Engineer: The target is a fluoroacetyl-CoA-specific thioesterase-like domain-containing protein from Bacteroidota, possibly a single domain of it: MEIGKKLIIEKLVKESDTAAYYGSGFLHVFATPAMIALMEQSAHLLAKFSLTDTQDTVGIEVNVKHTRATPLGAKVYAEAELVAIDGKKLTFKVKAFDDSGSIGEGTHIRYIINPSKYMDRLS

The starting binder is this nanobody: EVQLVESGGGLVQPGGSLRLSCAASGFTSSIILSGWFRQAPGQEREFVALISRSGRFTDYSDSARGRFTISRDNAKNTVYLQMNSLKPEDTGVYFCAAVAQDPWNSHRLKYYWGQGTQVTVSS

Co-folded model of the target and the binder:
Amino acid sequence: MEIGKKLIIEKLVKESDTAAYYGSGFLHVFATPAMIALMEQSAHLLAKFSLTDTQDTVGIEVNVKHTRATPLGAKVYAEAELVAIDGKKLTFKVKAFDDSGSIGEGTHIRYIINPSKYMDRLS
Amino acid sequence: EVQLVESGGGLVQPGGSLRLSCAASGFTSSIILSGWFRQAPGQEREFVALISRSGRFTDYSDSARGRFTISRDNAKNTVYLQMNSLKPEDTGVYFCAAVAQDPWNSHRLKYYWGQGTQVTVSS
């Protein structure tokens, strides 16, 4: 797992990604929580592909701004960059785009866990 | 659901080339990321290369960069790994992987793996 590694994923904005669907607004535009989910998906995958089969990560912090709206049916992208490693704590710079440019950015922190041990502690 | 079938493995001399193919079937429109991983005997599976659904974004491990090229043909739902300048340390089972969104819940990701194809580089 190397600092500076990036991963970009992309999708179309579906009705289930809209503020109207989330109940976080009335508009049929790409919802802020959906942008955050896409950013988190990118960071999760970036970490997961560098981890063993017995390791995974959980998100512990999201600090982002959503700076421009994207309509239903448009293509969106999320980029995660690994910028720090502190033991099991991974810090990512996260960005989101549509075809017209940046729509959001910030930081995201994930923690490395063993999924079976983690889930056992919850029961 | 997505099914992945690798082909193109075999025995090759050091310095040689192979092209691996990964044909996808099922709900391939839900795939957001595809990649190649490899596993040598007694070692953990390691990342080799990844490609976004559009093919616009790619990444490589340090050992693969400059020697391997990942590409895709979306009309055939096939991802390729062109491996040049092969070395004995490239020997292992090569697995195709895909990450897809759940068609019923776009926030849920599913991971799919092929059965693997053997690559052996020996003098």
């Amino acid at each position: 797992m190397e600092i500076g590694k990036k991963l970009i994923i992309e999708k179309l904005v579906k009705e289930s990604d809209t503020a109207a669907y989330y109940g976080s607004g009335f508009l049929h535009v790409f919802a802020t929580p959906a942008m955050i989910a896409l950013m988190e998906q990118s960071a999760h995958l970036l970490a997961k592909f560098s981890l063993t089969d017995t390791q995974d990560t959980v998100g512990i912090e999201v600090n982002v701004k959503h700076t421009r709206a994207t309509p239903l049916g448009a293509k969106v992208y999320a980029e995660a960059e690994l910028v720090a490693i502190d033991g099991k704590k991974l810090t990512f710079k996260v960005k989101a785009f549509d075809d017209s440019g940046s729509i959001g950015e910030g930081t995201h922190i994930r923690y490395i866990i063993n999924p079976s041990k983690y889930m056992d502690r919850l029961s | 659901e997505v099914q992945l079938v690798e082909s193109g493995g075999g025995l090759v001399q050091p310095g040689g080339s192979l092209r691996l193919s990964c044909a996808a079937s099922g709900f391939t429109s839900s795939i957001i990321l595809s990649g190649w991983f490899r596993q040598a005997p007694g070692q953990e599976r390691e990342f080799v290369a990844l490609i976004s659904r559009s093919g616009r974004f790619t990444d490589y491990s340090d050992s693969a960069r400059g020697r391997f090229t990942i590409s895709r043909d979306n009309a055939k739902n096939t991802v390729y790994l062109q491996m040049n300048s092969l070395k004995p340390e490239d020997t292992g089972v090569y697995f195709c992987a895909a990450v897809a969104q759940d068609p019923w819940n776009s926030h849920r990701l599913k991971y799919y793996w092929g059965q693997g194809t053997q690559v052996t580089v020996s003098s």

Where do they meet?

Analyst: The site spans target strands carrying Leu7, Ile8, Glu10 and Tyr77, and a helix carrying Gln41, Leu45 and Phe49. CDR2 mainly covers the strands and CDR3 the helix. Numbering runs sequentially along each chain, without an antibody scheme. All structures and binding effects here are computed rather than measured, and may be mistaken.

Engineer: What does Y111I do in CDR3?

Analyst: Predicted affinity rises, and this variant becomes the baseline. Tyrosine rests against target Leu45, while isoleucine reaches both Leu45 and Phe49, although binder Leu109 loses Leu45. A branched aliphatic side chain may fit this hydrophobic helix face more closely.

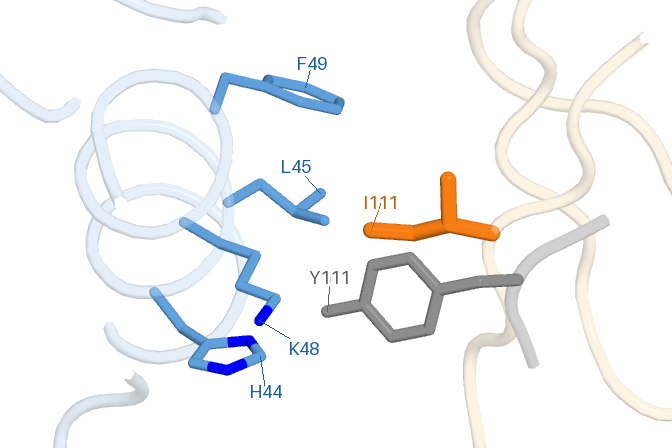
Y111I is shown with the old side chain gray, the new one orange, and target His44, Leu45, Lys48 and Phe49 blue. Here and below, any dashes link polar atoms that lie close in one sampled model; the text follows the consensus of the predictions, so the two can differ.

Engineer: And S106D, in the same loop?

Analyst: Predicted affinity holds about level, so serine stays. It only grazes target Ser16, whereas aspartate forms salt bridges with target Lys11 and Lys14. The cost of stripping water from those charges may cancel their attraction.

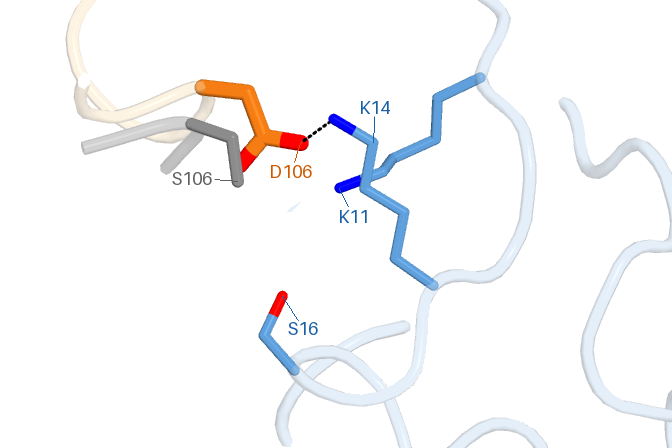
S106D is shown with target Lys11, Lys14 and Ser16.

Engineer: How does S52W fare in CDR2?

Analyst: It is computed to be strongly unfavorable. Serine's hydrogen bond to target Glu10 gives way to packing against target Leu7 and Ile8, plus a bond to the Ile8 backbone. However, binder Leu33 and Leu50 lose target Leu7 and Phe49 respectively, suggesting that the bulky ring disrupts neighboring packing.

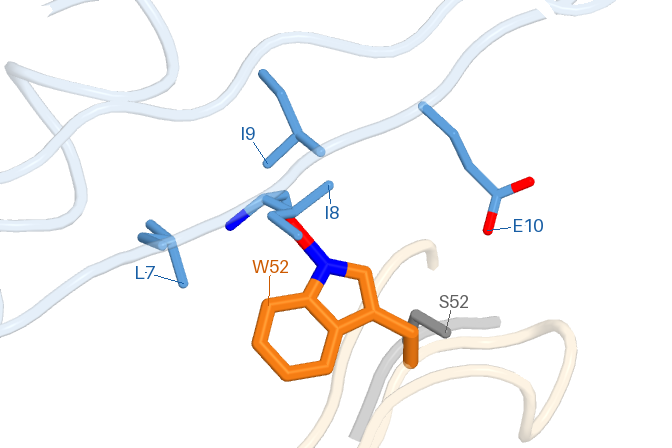
S52W appears beside target Leu7, Ile8, Ile9 and Glu10.

Engineer: What about Q101Y in CDR3?

Analyst: It roughly ties with the baseline by the score and is not kept. Glutamine hardly reaches target Lys11; tyrosine lies against it and hydrogen-bonds to target Gln41. The added contacts bring no evident benefit.

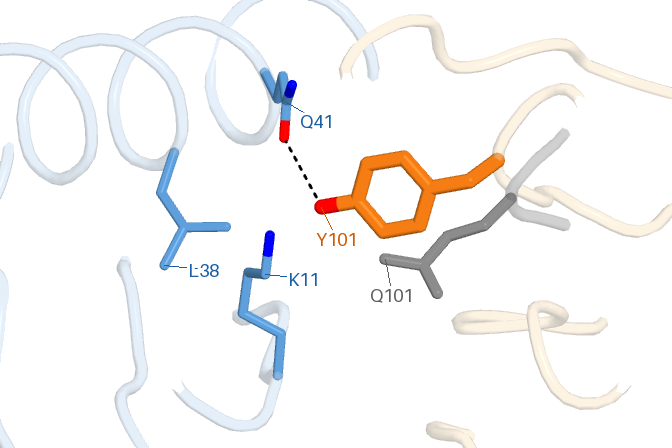
Q101Y is drawn with target Lys11, Leu38 and Gln41.

Engineer: What happens with R53Y in CDR2?

Analyst: The variant is superior by the score and becomes the baseline. Both side chains merely brush target Glu10. Elsewhere, binder Ile32 gains target Ile9 while binder Ile111 loses target Phe49, so the contacts do not clearly explain the gain.

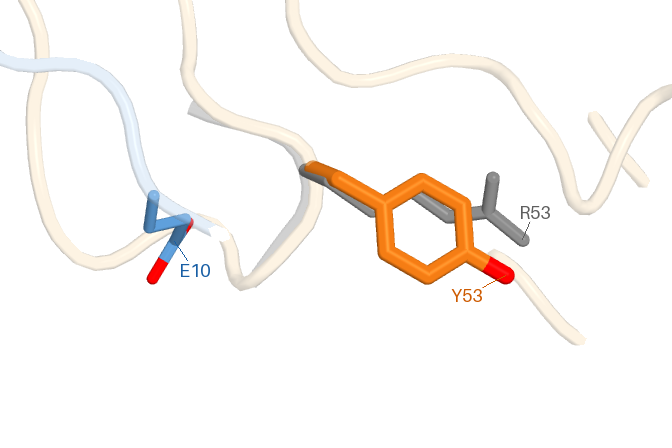
R53Y is shown near target Glu10.

Engineer: And V99W in CDR3?

Analyst: Predicted affinity falls sharply. Tryptophan contacts target Leu45 and Phe49, just as valine does, but binder Ser54 loses its backbone hydrogen bond to target Glu10, and binder Arg56 nears the like-charged target Lys75. Extra bulk at the helix may shift the binder along the strands.

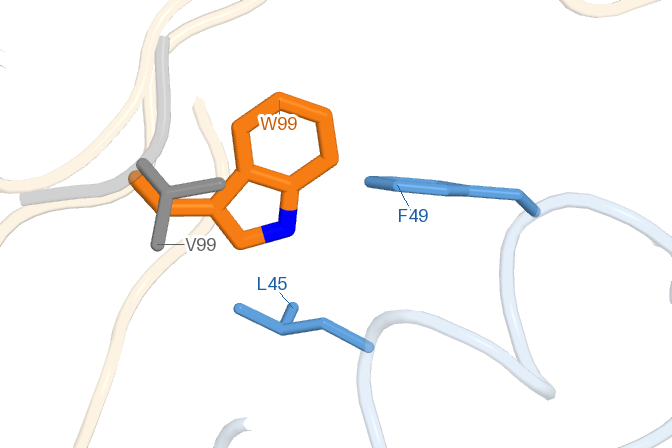
V99W appears with target Leu45 and Phe49.

Engineer: What does L50P do in CDR2?

Analyst: It is computed to be unfavorable. Leucine sits against target Phe49, while proline touches target Leu7 instead. Binder Phe47 picks up Phe49, but binder Asp59 loses its salt bridge to target Lys5. Proline lacks a backbone amide hydrogen and may distort the binder's strand.

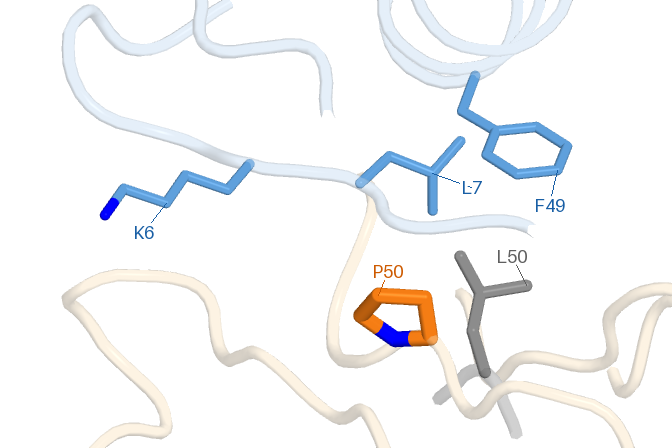
L50P is drawn with target Lys6, Leu7 and Phe49.

Engineer: How about F57V, also in CDR2?

Analyst: It is far inferior by the score. Phenylalanine spans target Ile8 and Tyr77, whereas valine reaches only Ile8, and binder Ser54 loses its backbone bond to target Glu10. Valine is probably too short to cover both strands.

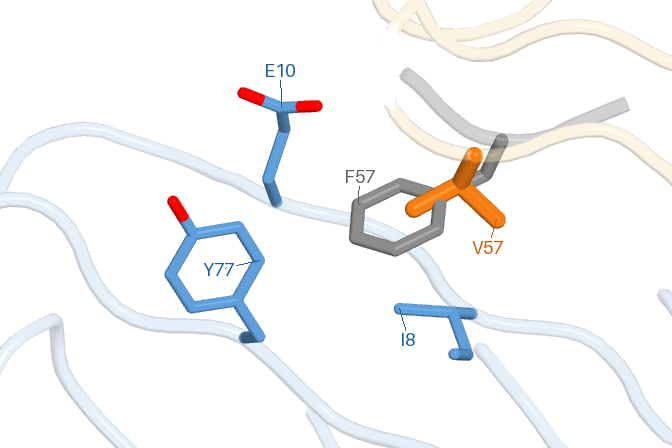
F57V is shown with target Ile8, Glu10 and Tyr77.

Engineer: What comes of I32E in CDR1?

Analyst: Predicted affinity falls. Isoleucine nestles against target Ile9; glutamate gives that up and only skims target Glu10. Replacing a hydrophobic contact with an acid near another acid is the likely cost.

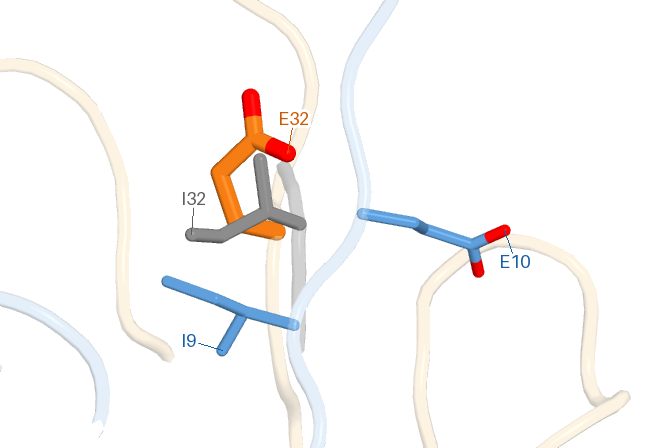
I32E appears beside target Ile9 and Glu10.

Engineer: And S54Y in CDR2?

Analyst: This variant is inferior by the score. Of serine's side-chain and backbone hydrogen bonds to target Glu10, tyrosine keeps the backbone one, and it lies across target Glu10, Lys11, Leu12 and Lys75. Yet binder Arg56 and Phe57 both lose target Tyr77, so accommodating the ring may rearrange the loop.

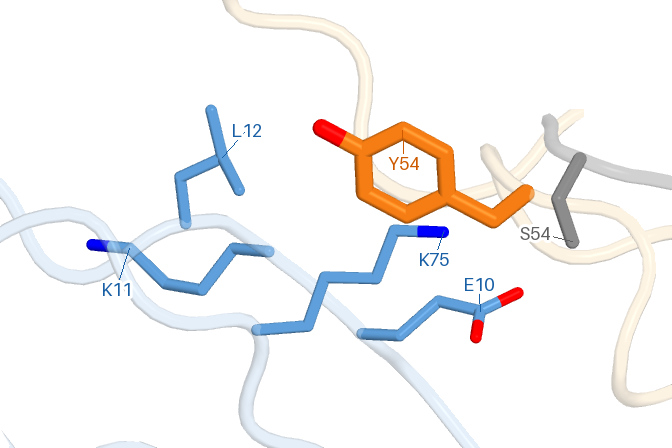
S54Y is drawn with target Glu10, Lys11, Leu12 and Lys75.

Engineer: What does V99I do in CDR3?

Analyst: It is computed to be unfavorable. Both residues touch target Leu45 and Phe49, so the contacts offer no explanation. Taken with tryptophan, the result suggests little room beyond valine.

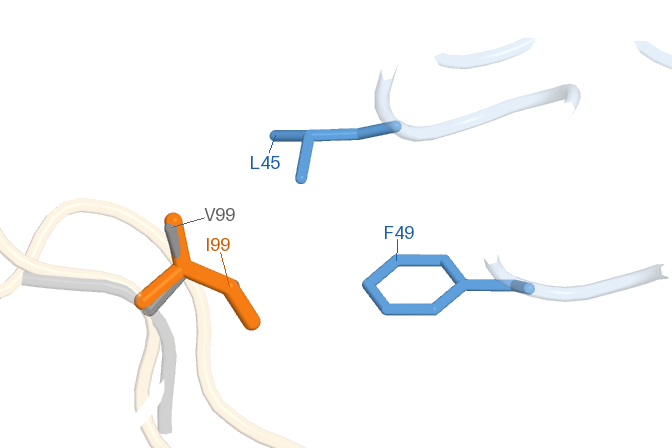
V99I is shown with target Leu45 and Phe49.

Engineer: How does S54K fare in CDR2?

Analyst: Predicted affinity falls. Binder positions 52 and 54 both lose their hydrogen bonds to target Glu10, and the lysine sits near target Lys75. Repulsion may compound a size problem shared with tyrosine.

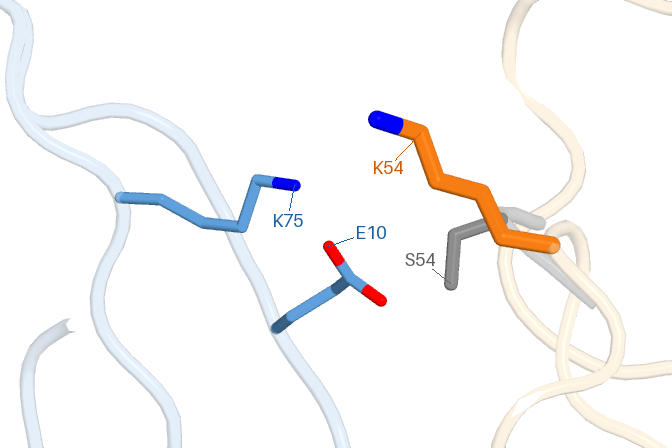
S54K appears with target Glu10 and Lys75.

Engineer: What about Q101R in CDR3?

Analyst: Predicted affinity rises, and the substitution joins the baseline. Where glutamine scarcely meets target Lys11, arginine lies along it and hydrogen-bonds to the target's Glu10 backbone. Binder Ile111 regains target Phe49, though binder Ser52 loses its Glu10 bond. Since tyrosine also contacts Lys11 without benefit, reaching the backbone may be what outweighs the neighboring positive charge.

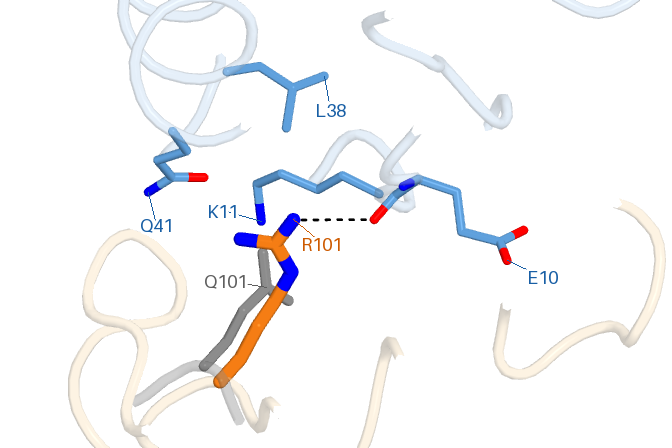
Q101R is drawn with target Glu10, Lys11, Leu38 and Gln41.

Engineer: And S54N in CDR2?

Analyst: It is computed to be about neutral, so serine remains. Asparagine gives up the hydrogen bond to target Glu10, and binder Phe57 shifts from target Tyr77 toward Lys6 and Leu7. Modest size may matter more at position 54 than that bond.

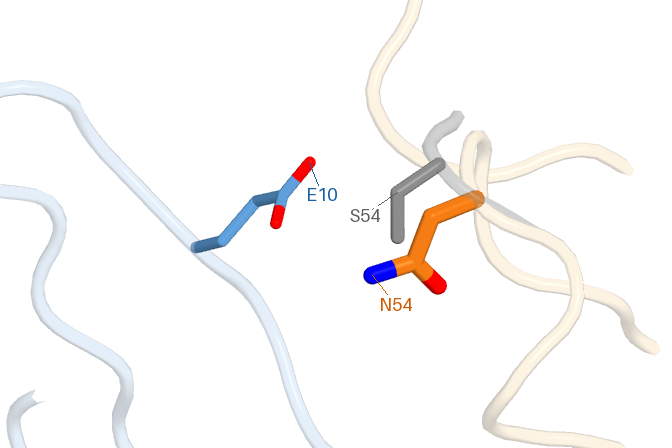
S54N is shown near target Glu10.

Engineer: What happens with R56S, further along that loop?

Analyst: Predicted affinity is essentially unchanged, and arginine stays. Serine abandons a hydrogen bond to target Tyr77 and a salt bridge to target Asp99. Either these contribute little, or binder Phe57 compensates by again moving onto target Lys6 and Leu7.

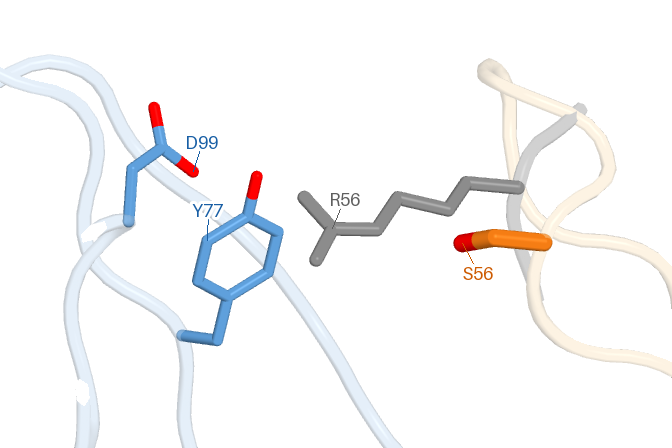
R56S appears with target Tyr77 and Asp99.

Engineer: How about L33G in CDR1?

Analyst: Predicted affinity falls steeply. Leucine presses against target Leu7, while glycine makes no lasting contact, and binder Glu44 and His107 lose target Thr52 and Asp17 respectively. Removing the side chain probably leaves a hydrophobic gap and loosens the loop.

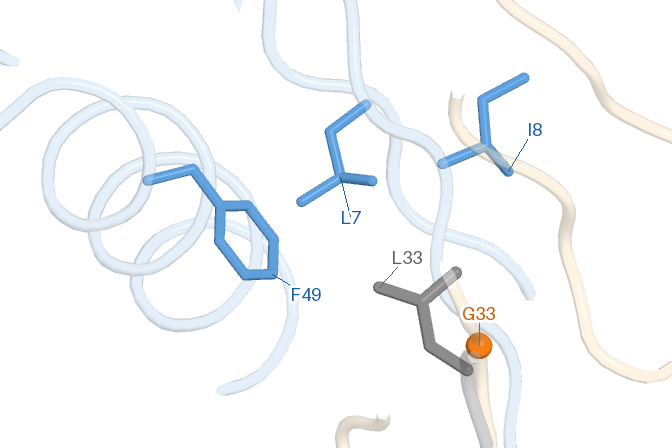
L33G is drawn with target Leu7, Ile8 and Phe49.

Engineer: What does F57L do in CDR2?

Analyst: It is inferior by the score. In this baseline phenylalanine covers target Ile8, Tyr77 and Phe97, but leucine retains only Ile8. As with valine, hydrophobicity alone seems insufficient without the ring's breadth.

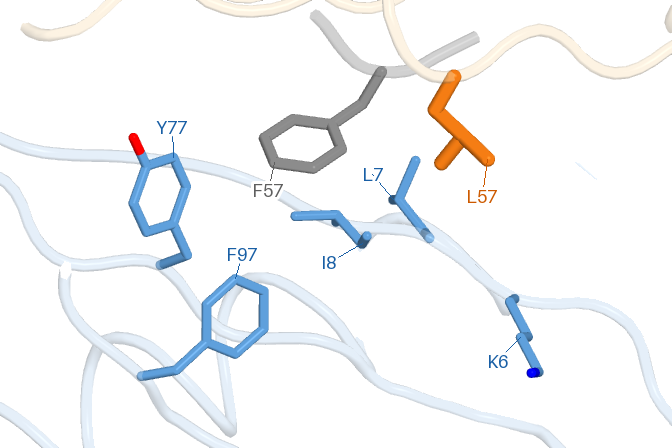
F57L is shown with target Lys6, Leu7, Ile8, Tyr77 and Phe97.

Engineer: And H107N in CDR3?

Analyst: It is comparable by the score, so histidine is retained. Asparagine keeps the backbone hydrogen bond to target Gln41 but loses the bond to target Asp17 and the packing against target Tyr22. Those side-chain contacts appear dispensable.

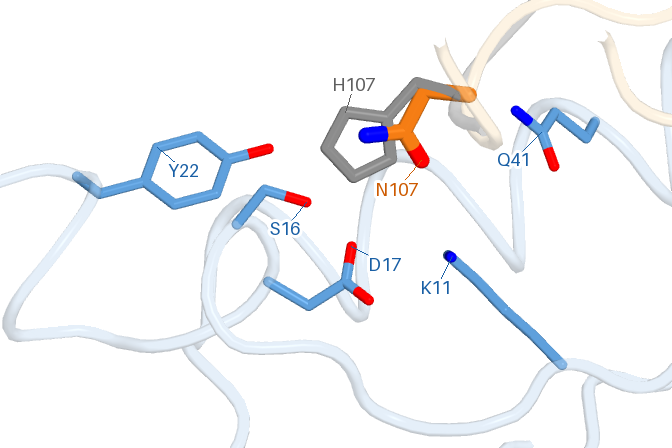
H107N appears with target Asp17, Tyr22 and Gln41.

Engineer: Which design is best overall?

Analyst: The one carrying R53Y, Q101R and Y111I is far superior to the start by the score, and its interface is confidently predicted. Its sequence is: EVQLVESGGGLVQPGGSLRLSCAASGFTSSIILSGWFRQAPGQEREFVALISYSGRFTDYSDSARGRFTISRDNAKNTVYLQMNSLKPEDTGVYFCAAVARDPWNSHRLKIYWGQGTQVTVSS

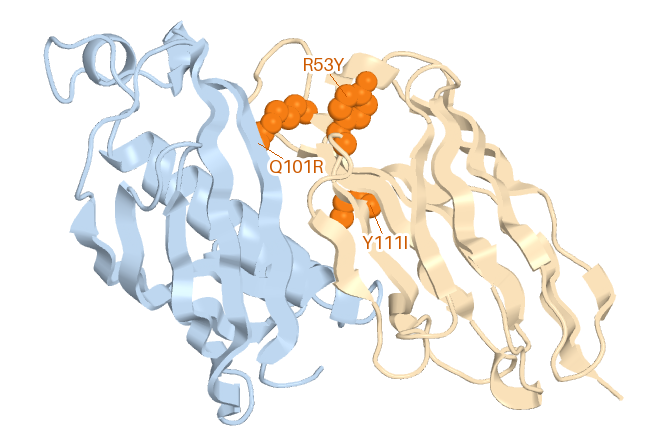
The whole complex shows the target in pale blue, the binder in pale orange, and the substituted side chains as orange spheres.

Engineer: What does this target want from a binder?

Analyst: The predictions favor closely fitted hydrophobic side chains: binder Ile32 and Leu33 against target Ile9 and Leu7, and binder Leu50, Val99 and Ile111 over the target's Leu45 and Phe49 patch. Binder position 57 does best with an aromatic ring spanning the strands. They also favor arginine at 101, reaching the target backbone, tyrosine at 53 for unclear reasons, and small polar residues at 52 and 54.

They disfavor added bulk at binder positions 52 and 99, large residues at 54, smaller side chains at 33 and 57, proline at 50 and glutamate at 32. Gaining or losing polar contacts at 56, 106 and 107 barely moves predicted affinity, so preserving the hydrophobic fit appears to come first.